# Fitting a nanobody to a YXWGXW repeat protein

How does a binder grip a surface that is both oily and positively charged? The YXWGXW repeat-containing protein from Calditrichota mixes tryptophans and valines, which favor burial, with lysines and arginines, which need water or polar partners. Structure-based predictions, not experiments, supply every pose and outcome described here.

Target sequence, possibly one domain of the protein: MKKLSFYIVALIFLSGAFMPARAQIVVKTKPLRPRVVVIKPAQPGSNYVWIAGHWVVKNHRYVWKKGRWVKARPHQKWLNGHWKKNRRGWVWVPGRWMKI

Starting nanobody: EVQLQASGGGFVQPGGSLRLSCAASGSTFEDYDIGWFRQAPGKEREFVSAIVDGLPTTSYYADSVKGRFTISRDNSKNTVYLQMNSLRAEDTATYYCAPVEVGPEESDYPYWGQGTQVTVSS

Co-folded model of the target and the binder:
């Protein structure tokens, strides 16, 4: 059984401001996506944006969340998340909306 | 990881019916959405139907089978079914089941197992 090393990094950028905690962990090896067939049904409407499948931290592990269509936000573009390498391994950078 | 086995194929006359089964073993069946695909000789594999869990659970069908085929799921038996009614000669193919996700672009999937043969012939 292969064990993943878990590191919880809490980044606090603003003193005295309330911010929701966001757990990030560093893994030595990127986890594998589920082996699935990706199908493309009809888009639900003209103002929908695809949010790609991504990783979330649950119980100190990365867990895959499948992609979904969401309603577009006015004047914003969705940017998918991605893996980033640092000196200790890999961390998942979550997706975000960007003003355009 | 889920392991899937398709079964229930056979020979049937046009207008007849068959029910295919996709049985799961290995990982937790309930974590996977399941789809049916088919491949006739000399043709590319094509999407037939999928059942995708959600609130509500959503079923998808290729246009060529809408109104004739019905996909369903029984989690107590770790099985997805494809009820095929009003079968036509062009439904003749090897049928496969696989775990699926909805997405904007189709992907390669090299892990197709053995399928189940459906032959519609007079």
């Amino acid at each position: 059984m292969k064990k993943l090393s878990f590191y919880i990094v809490a980044l606090i950028f603003l003193s005295g401001a309330f911010m929701p905690a966001r757990a990030q962990i560093v893994v030595k090896t990127k986890p594998l996506r589920p082996r699935v067939v990706v199908i493309k049904p009809a888009q639900p409407g003209s103002n929908y944006v695809w949010i790609a499948g991504h990783w979330v931290v649950k119980n100190h592990r990365y867990v895959w969340k499948k992609g979904r269509w969401v309603k577009a936000r006015p004047h914003q573009k969705w940017l998918n998340g991605h893996w980033k390498k640092n000196r200790r391994g890999w961390v998942w950078v979550p997706g975000r909306w960007m003003k355009i | 990881e889920v392991q899937l086995q398709a079964s229930g194929g056979g020979f049937v006359q046009p207008g007849g019916s068959l029910r295919l089964s996709c049985a799961a073993s290995g990982s937790t069946f309930e974590d996977y959405d399941i789809g049916w695909f088919r491949q006739a000789p000399g043709k590319e594999r094509e999407f037939v139907s999928a059942i995708v869990d959600g609130l509500p659970t959503t079923s998808y069908y290729a246009d060529s089978v809408k109104g004739r085929f019905t996909i369903s799921r029984d989690n107590s038996k770790n099985t997805v079914y494809l009820q095929m009614n009003s079968l036509r000669a062009e439904d003749t193919a090897t049928y496969y089941c696989a775990p699926v996700e909805v997405g904007p672009e189709e992907s390669d999937y090299p892990y197709w197992g053995q399928g189940t043969q459906v032959t519609v012939s007079s």

Numbering is sequential along each chain and follows no antibody scheme. Each mutant is made from, and compared with, the incumbent, the best design so far.

## The CDR2 and CDR3 loops

Problem. The starting design has no reliable pose, so its contacts are unknown. What follows from L55G in CDR2 and Y109D in CDR3?

Solution. The mutant is far superior by the score and becomes the incumbent. G55 grazes target W69, and D109 makes a backbone hydrogen bond to target R35. Glycine's flexibility or aspartate's charge on this basic target may help, but the edits cannot be separated.

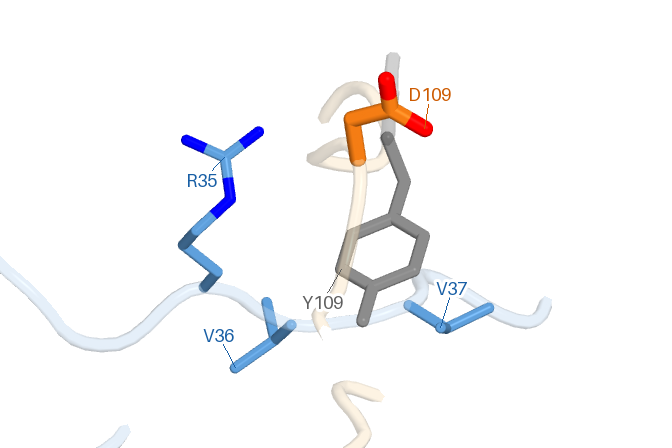
Y109D near target R35, V36 and V37, with the old side chain gray, the new one orange and target residues blue. Each close-up shows one of several predicted models, with close polar atoms joined by dashes; some don't hold up in repeat predictions, and the text doesn't count them.

Problem. Binder P104 rests on target W50 and W69, while D108 lies against R35 and hydrogen-bonds to the V36 backbone. How do P104A and D108T fare?

Solution. Predicted affinity decreases. T108 keeps those contacts, but A104 only brushes V38, K40 and W50. Losing proline's ring against the tryptophans is the likelier cost.

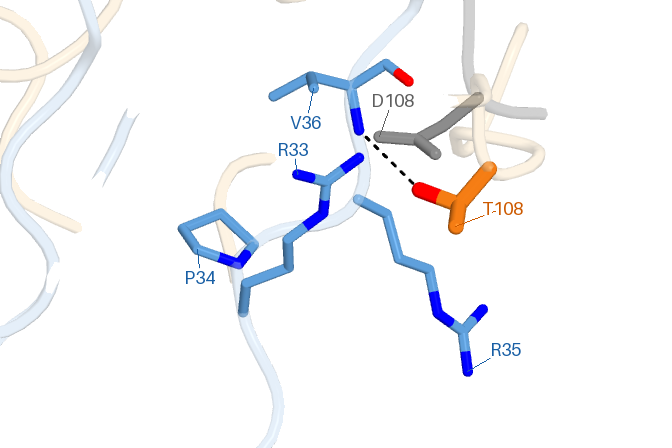
D108T with target R33, P34, R35 and V36.

Problem. Binder V100 lightly touches target V36 and V37, and G103 skims V38 through K40 and the same tryptophans. What do V100I and G103R do?

Solution. The mutant scores below the incumbent. I100 packs against V37 and I39, and R103 against V38 and W50, with a backbone bond to I39. However, R103 also nears target R33, and repulsion or crowding may outweigh the added packing.

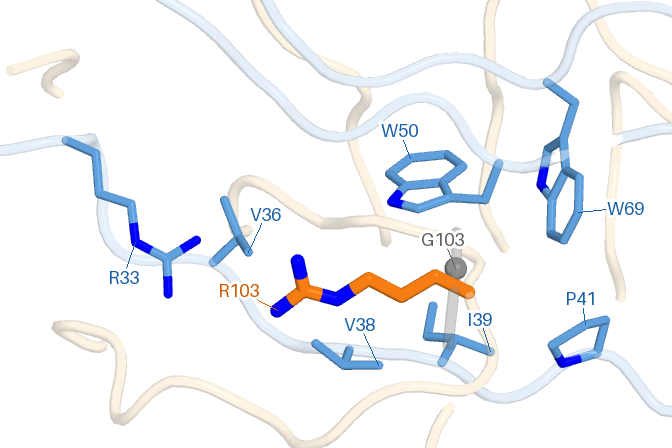
G103R with target R33, V36, V38, I39, P41, W50 and W69.

## The surface around W50 and K66

Problem. Binder D33 forms a salt bridge with target K66. V102 lies on I39 and P41 and makes a backbone hydrogen bond to W69. What is the effect of D33H with V102I?

Solution. The predicted effect is positive, and both edits carry forward. H33 contacts W50 and K66 and hydrogen-bonds to the G67 backbone, while binder D53 takes over the salt bridge. I102 extends its packing to W50 and W69, and its backbone bond moves to W50. Better coverage of the tryptophans plausibly helps, through either edit or both.

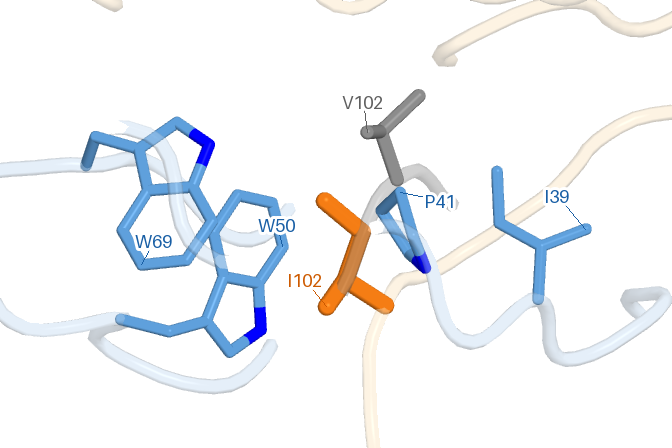
V102I with target I39, P41, W50 and W69.

Problem. Binder E30 makes a backbone hydrogen bond to target K66, and I102 occupies the hydrophobic patch just described. Do E30Q and I102L matter?

Solution. The score is essentially level, so the incumbent stays. Both new residues keep their predecessors' contacts. Apparently the backbone bond needs no acidic side chain, and the patch accepts either isomer.

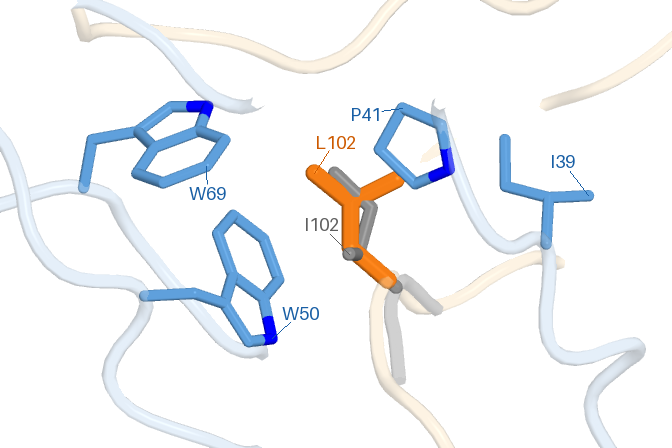
I102L with target I39, P41, W50 and W69.

## The CDR3 flank and neighboring loops

Problem. Binder E106 makes a backbone hydrogen bond to target R33, and P110 sits on V37. What happens with E106L and P110D?

Solution. This mutant is inferior by the score. L106 scarcely reaches V38, and D110 exchanges the V37 packing for a backbone bond to R35. Binder D108 also loses a salt bridge to R33, suggesting that the loop shifts, perhaps for want of proline's rigidity.

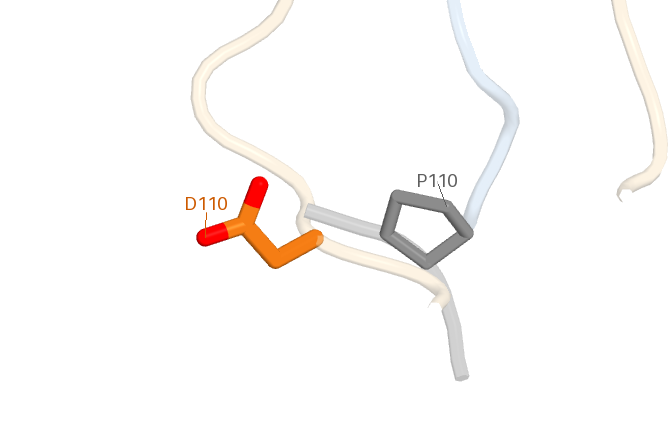
P110D, with the old binder laid onto the new pose and no target residue close enough to draw.

Problem. Binder H33 touches target W50, K66 and G67, while P56 nestles against P44, Y48 and W69. How does the site respond to H33Y and P56Y?

Solution. Predicted affinity decreases sharply. Y33 retains only K66, Y56 finds no stable partner, and the D53 salt bridge disappears. Tyrosine may be too large at one or both positions.

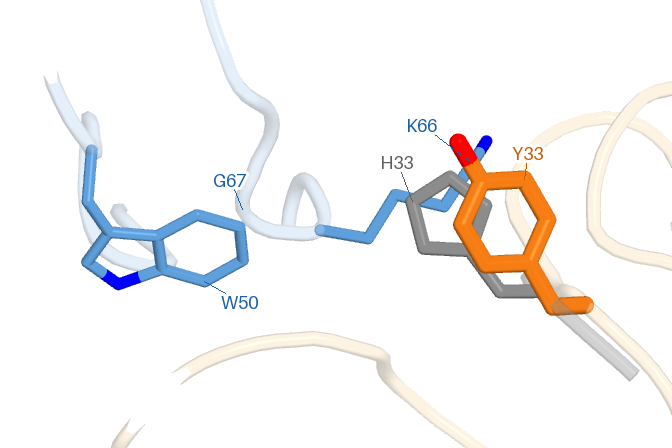
H33Y with target W50, K66 and G67.

Problem. Binder Y32 leans on target P34, and V52 on W50. What comes of Y32D with V52F?

Solution. The mutant scores far below the incumbent and has no reliable pose. Aspartate removes an aromatic face and phenylalanine may crowd W50, but there are no dependable contacts to test either idea.

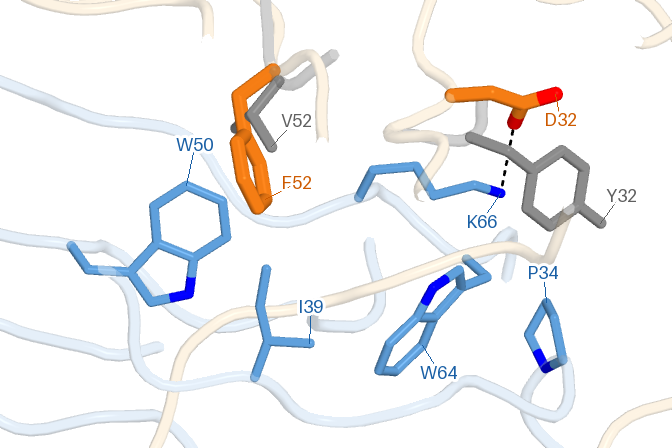
Y32D and V52F with target P34, I39, W50, W64 and K66.

Problem. Binder T58 makes no lasting contact with the target. What does T58I alone do?

Solution. Predicted affinity increases, and T58I joins the incumbent. I58 packs against target P44, which binder P56 relinquishes. Isoleucine keeps threonine's branching but replaces the hydroxyl with hydrocarbon, probably a better match for a proline ring.

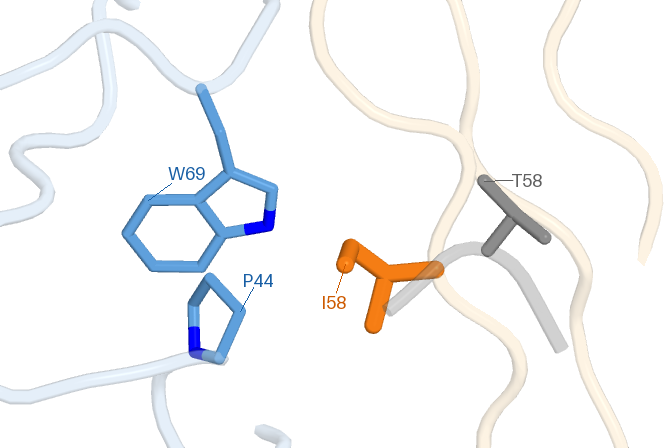
T58I with target P44 and W69.

## CDR3 along the target strand

Problem. Binder G103 pairs backbone to backbone with target I39. S107 touches V37 and hydrogen-bonds to the V38 backbone. What is the result of G103I and S107F?

Solution. The predicted effect is strongly negative. I103 now meets W64, F107 lies across R33, P34, V36 and V38, and both hydrogen bonds vanish. Bulk seems to push the loop out of register.

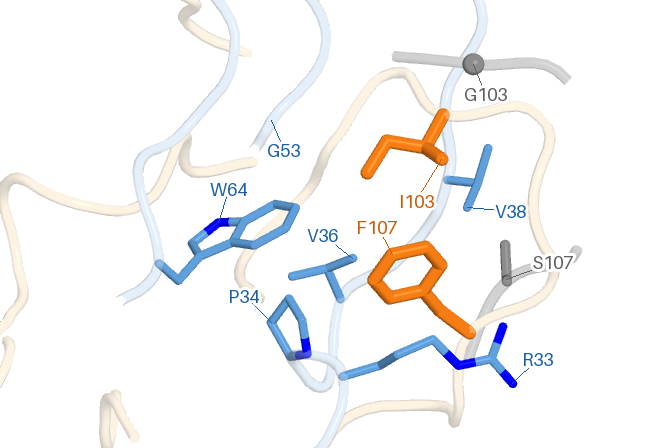
S107F and G103I, with the old binder laid onto the new pose, beside target R33, P34, V36, V38, G53 and W64.

Problem. Binder V100 packs against target V37 and I39. E101 pairs with both their backbones, touches V36 and K66, and hydrogen-bonds to the G67 backbone. How do V100L and E101Y compare?

Solution. They are far inferior by the score, and no trustworthy pose remains. Since E101 links separate stretches of the target, replacing it may be costly, though V100L could share the blame.

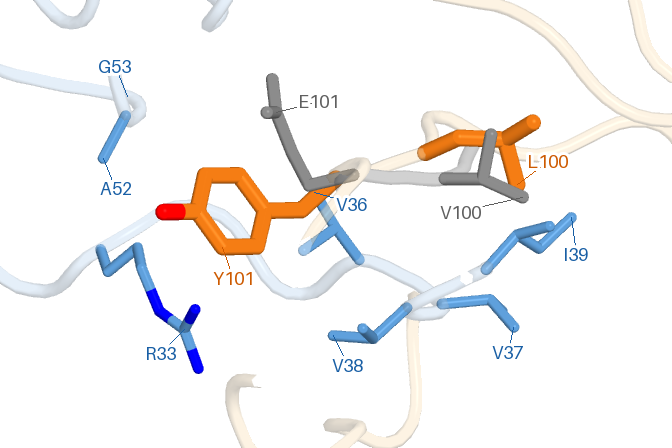
E101Y and V100L with target R33, V36, V37, V38, I39, A52 and G53.

## Around the central strand

Problem. Binder G54 just brushes target R68, while P99 rests on V36 and pairs with the V37 backbone. Where do G54K and P99L lead?

Solution. The mutant scores well below the incumbent. L99 preserves proline's contacts, but K54 lies against K66 and R68, and binder E1 and D108 lose contact with R35. Placing lysine among positive charges is a plausible cost, as is losing proline's stiffness.

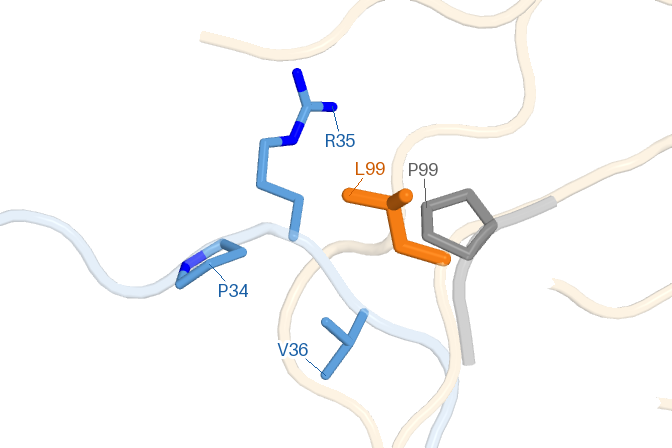
P99L with target P34, R35 and V36.

Problem. Binder A98 has only a glancing contact with target V37. Does A98G make a difference?

Solution. The predicted effect is negligible, and A98 stays. G98 has no steady partner, so the methyl group probably contributes little.

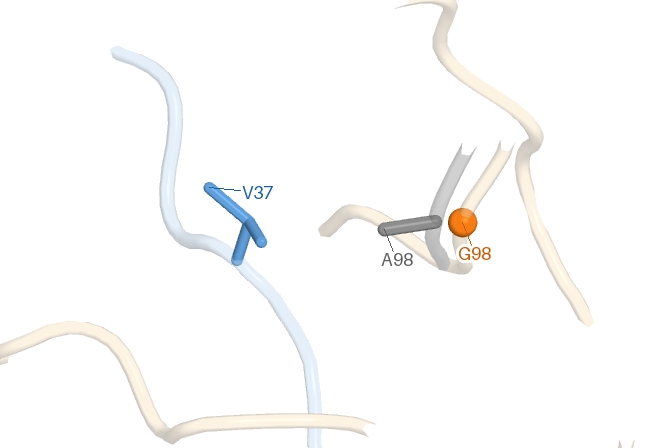
A98G with target V37.

Problem. Binder D108 now forms a salt bridge with target R33, besides its R35 and V36 contacts. What does D108T do by itself?

Solution. Predicted affinity is about unchanged, and D108 stays. T108 loses the salt bridge but keeps the R35 packing and V36 hydrogen bonds, so the charge looks dispensable. This points toward P104A as the earlier liability, although the incumbent has since changed.

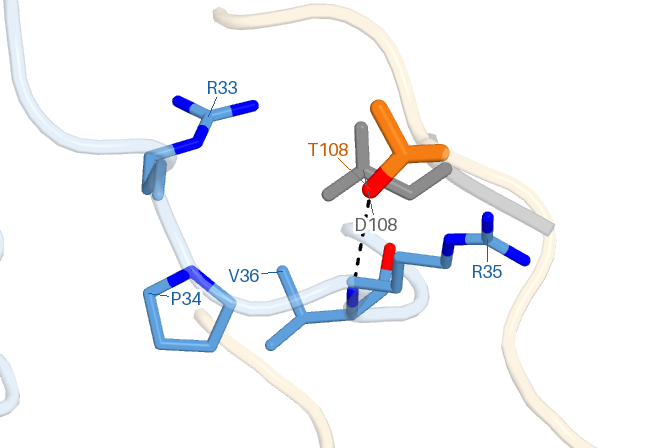
D108T with target R33, P34, R35 and V36.

Problem. Binder D53 holds the salt bridge to target K66, and G103 the backbone bond to I39. What about D53Q with G103F?

Solution. Predicted affinity decreases steeply. Q53 merely skirts K66 through R68, and F103 touches K40 without the I39 bond. The lost charge may matter, and every larger residue tried at 103 has accompanied a decline, though always with another edit.

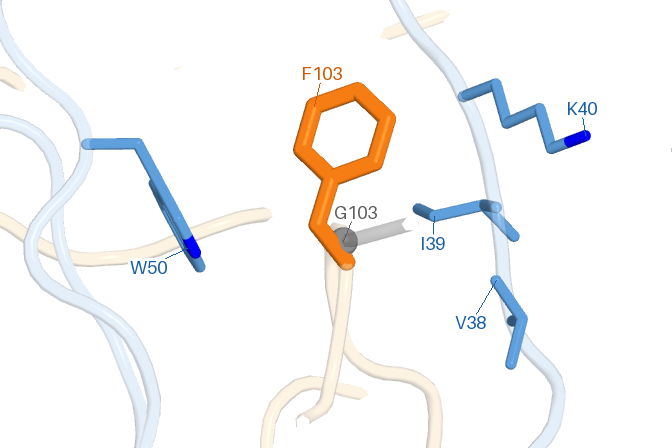
G103F with target V38, I39, K40 and W50.

Problem. Binder Y32 contacts target P34, and I58 contacts P44. How do Y32S and I58Y turn out?

Solution. The mutant is markedly inferior by the score. Y58 keeps P44 and adds W69, while S32 leaves P34 and only grazes K66. Both mutants lacking Y32 fare poorly, which suggests its ring matters, though neither isolates it.

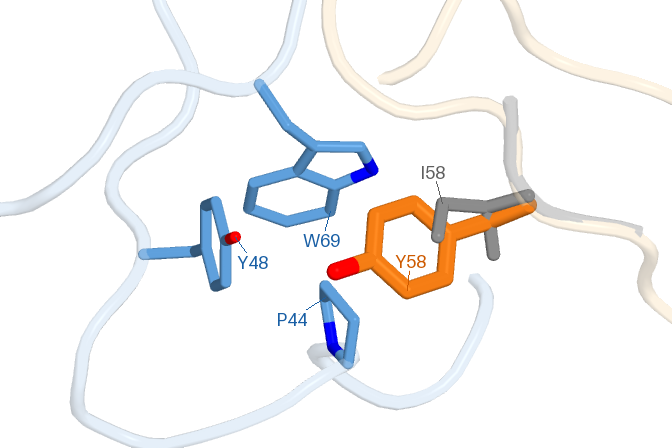
I58Y with target P44, Y48 and W69.

## The whole interface

The best design carries D33H, L55G, T58I, V102I and Y109D. It scores far above the start, and its modelled interface is moderately confident.

Final sequence: EVQLQASGGGFVQPGGSLRLSCAASGSTFEDYHIGWFRQAPGKEREFVSAIVDGGPTISYYADSVKGRFTISRDNSKNTVYLQMNSLRAEDTATYYCAPVEIGPEESDDPYWGQGTQVTVSS

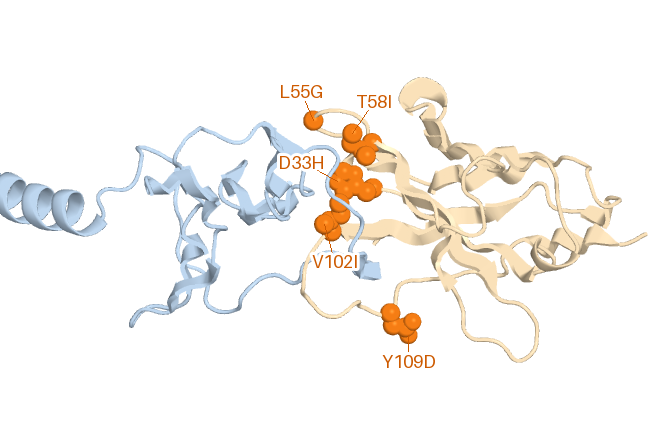
The final complex, target pale blue and binder pale orange, with side chains that differ from the start as orange spheres.

What does this target want? The predictions favor a CDR3 that pairs with the target backbone from V36 to I39, using binder P99, E101, G103 and D108, with glycine at 103 and a small polar residue at 107. They favor isoleucine or leucine at 102 against target I39, P41, W50 and W69, and isoleucine at 58 against P44. Binder H33 and acidic D53 suit target K66, and the ring of Y32 suits P34, whereas the charges at 30 and 108 appear optional.

The predictions disfavor bulk at 103 and 107, positive charge beside target R33, K66 or R68, and loss of the binder's contacting prolines. Those warnings come from paired edits, so each remains an inference.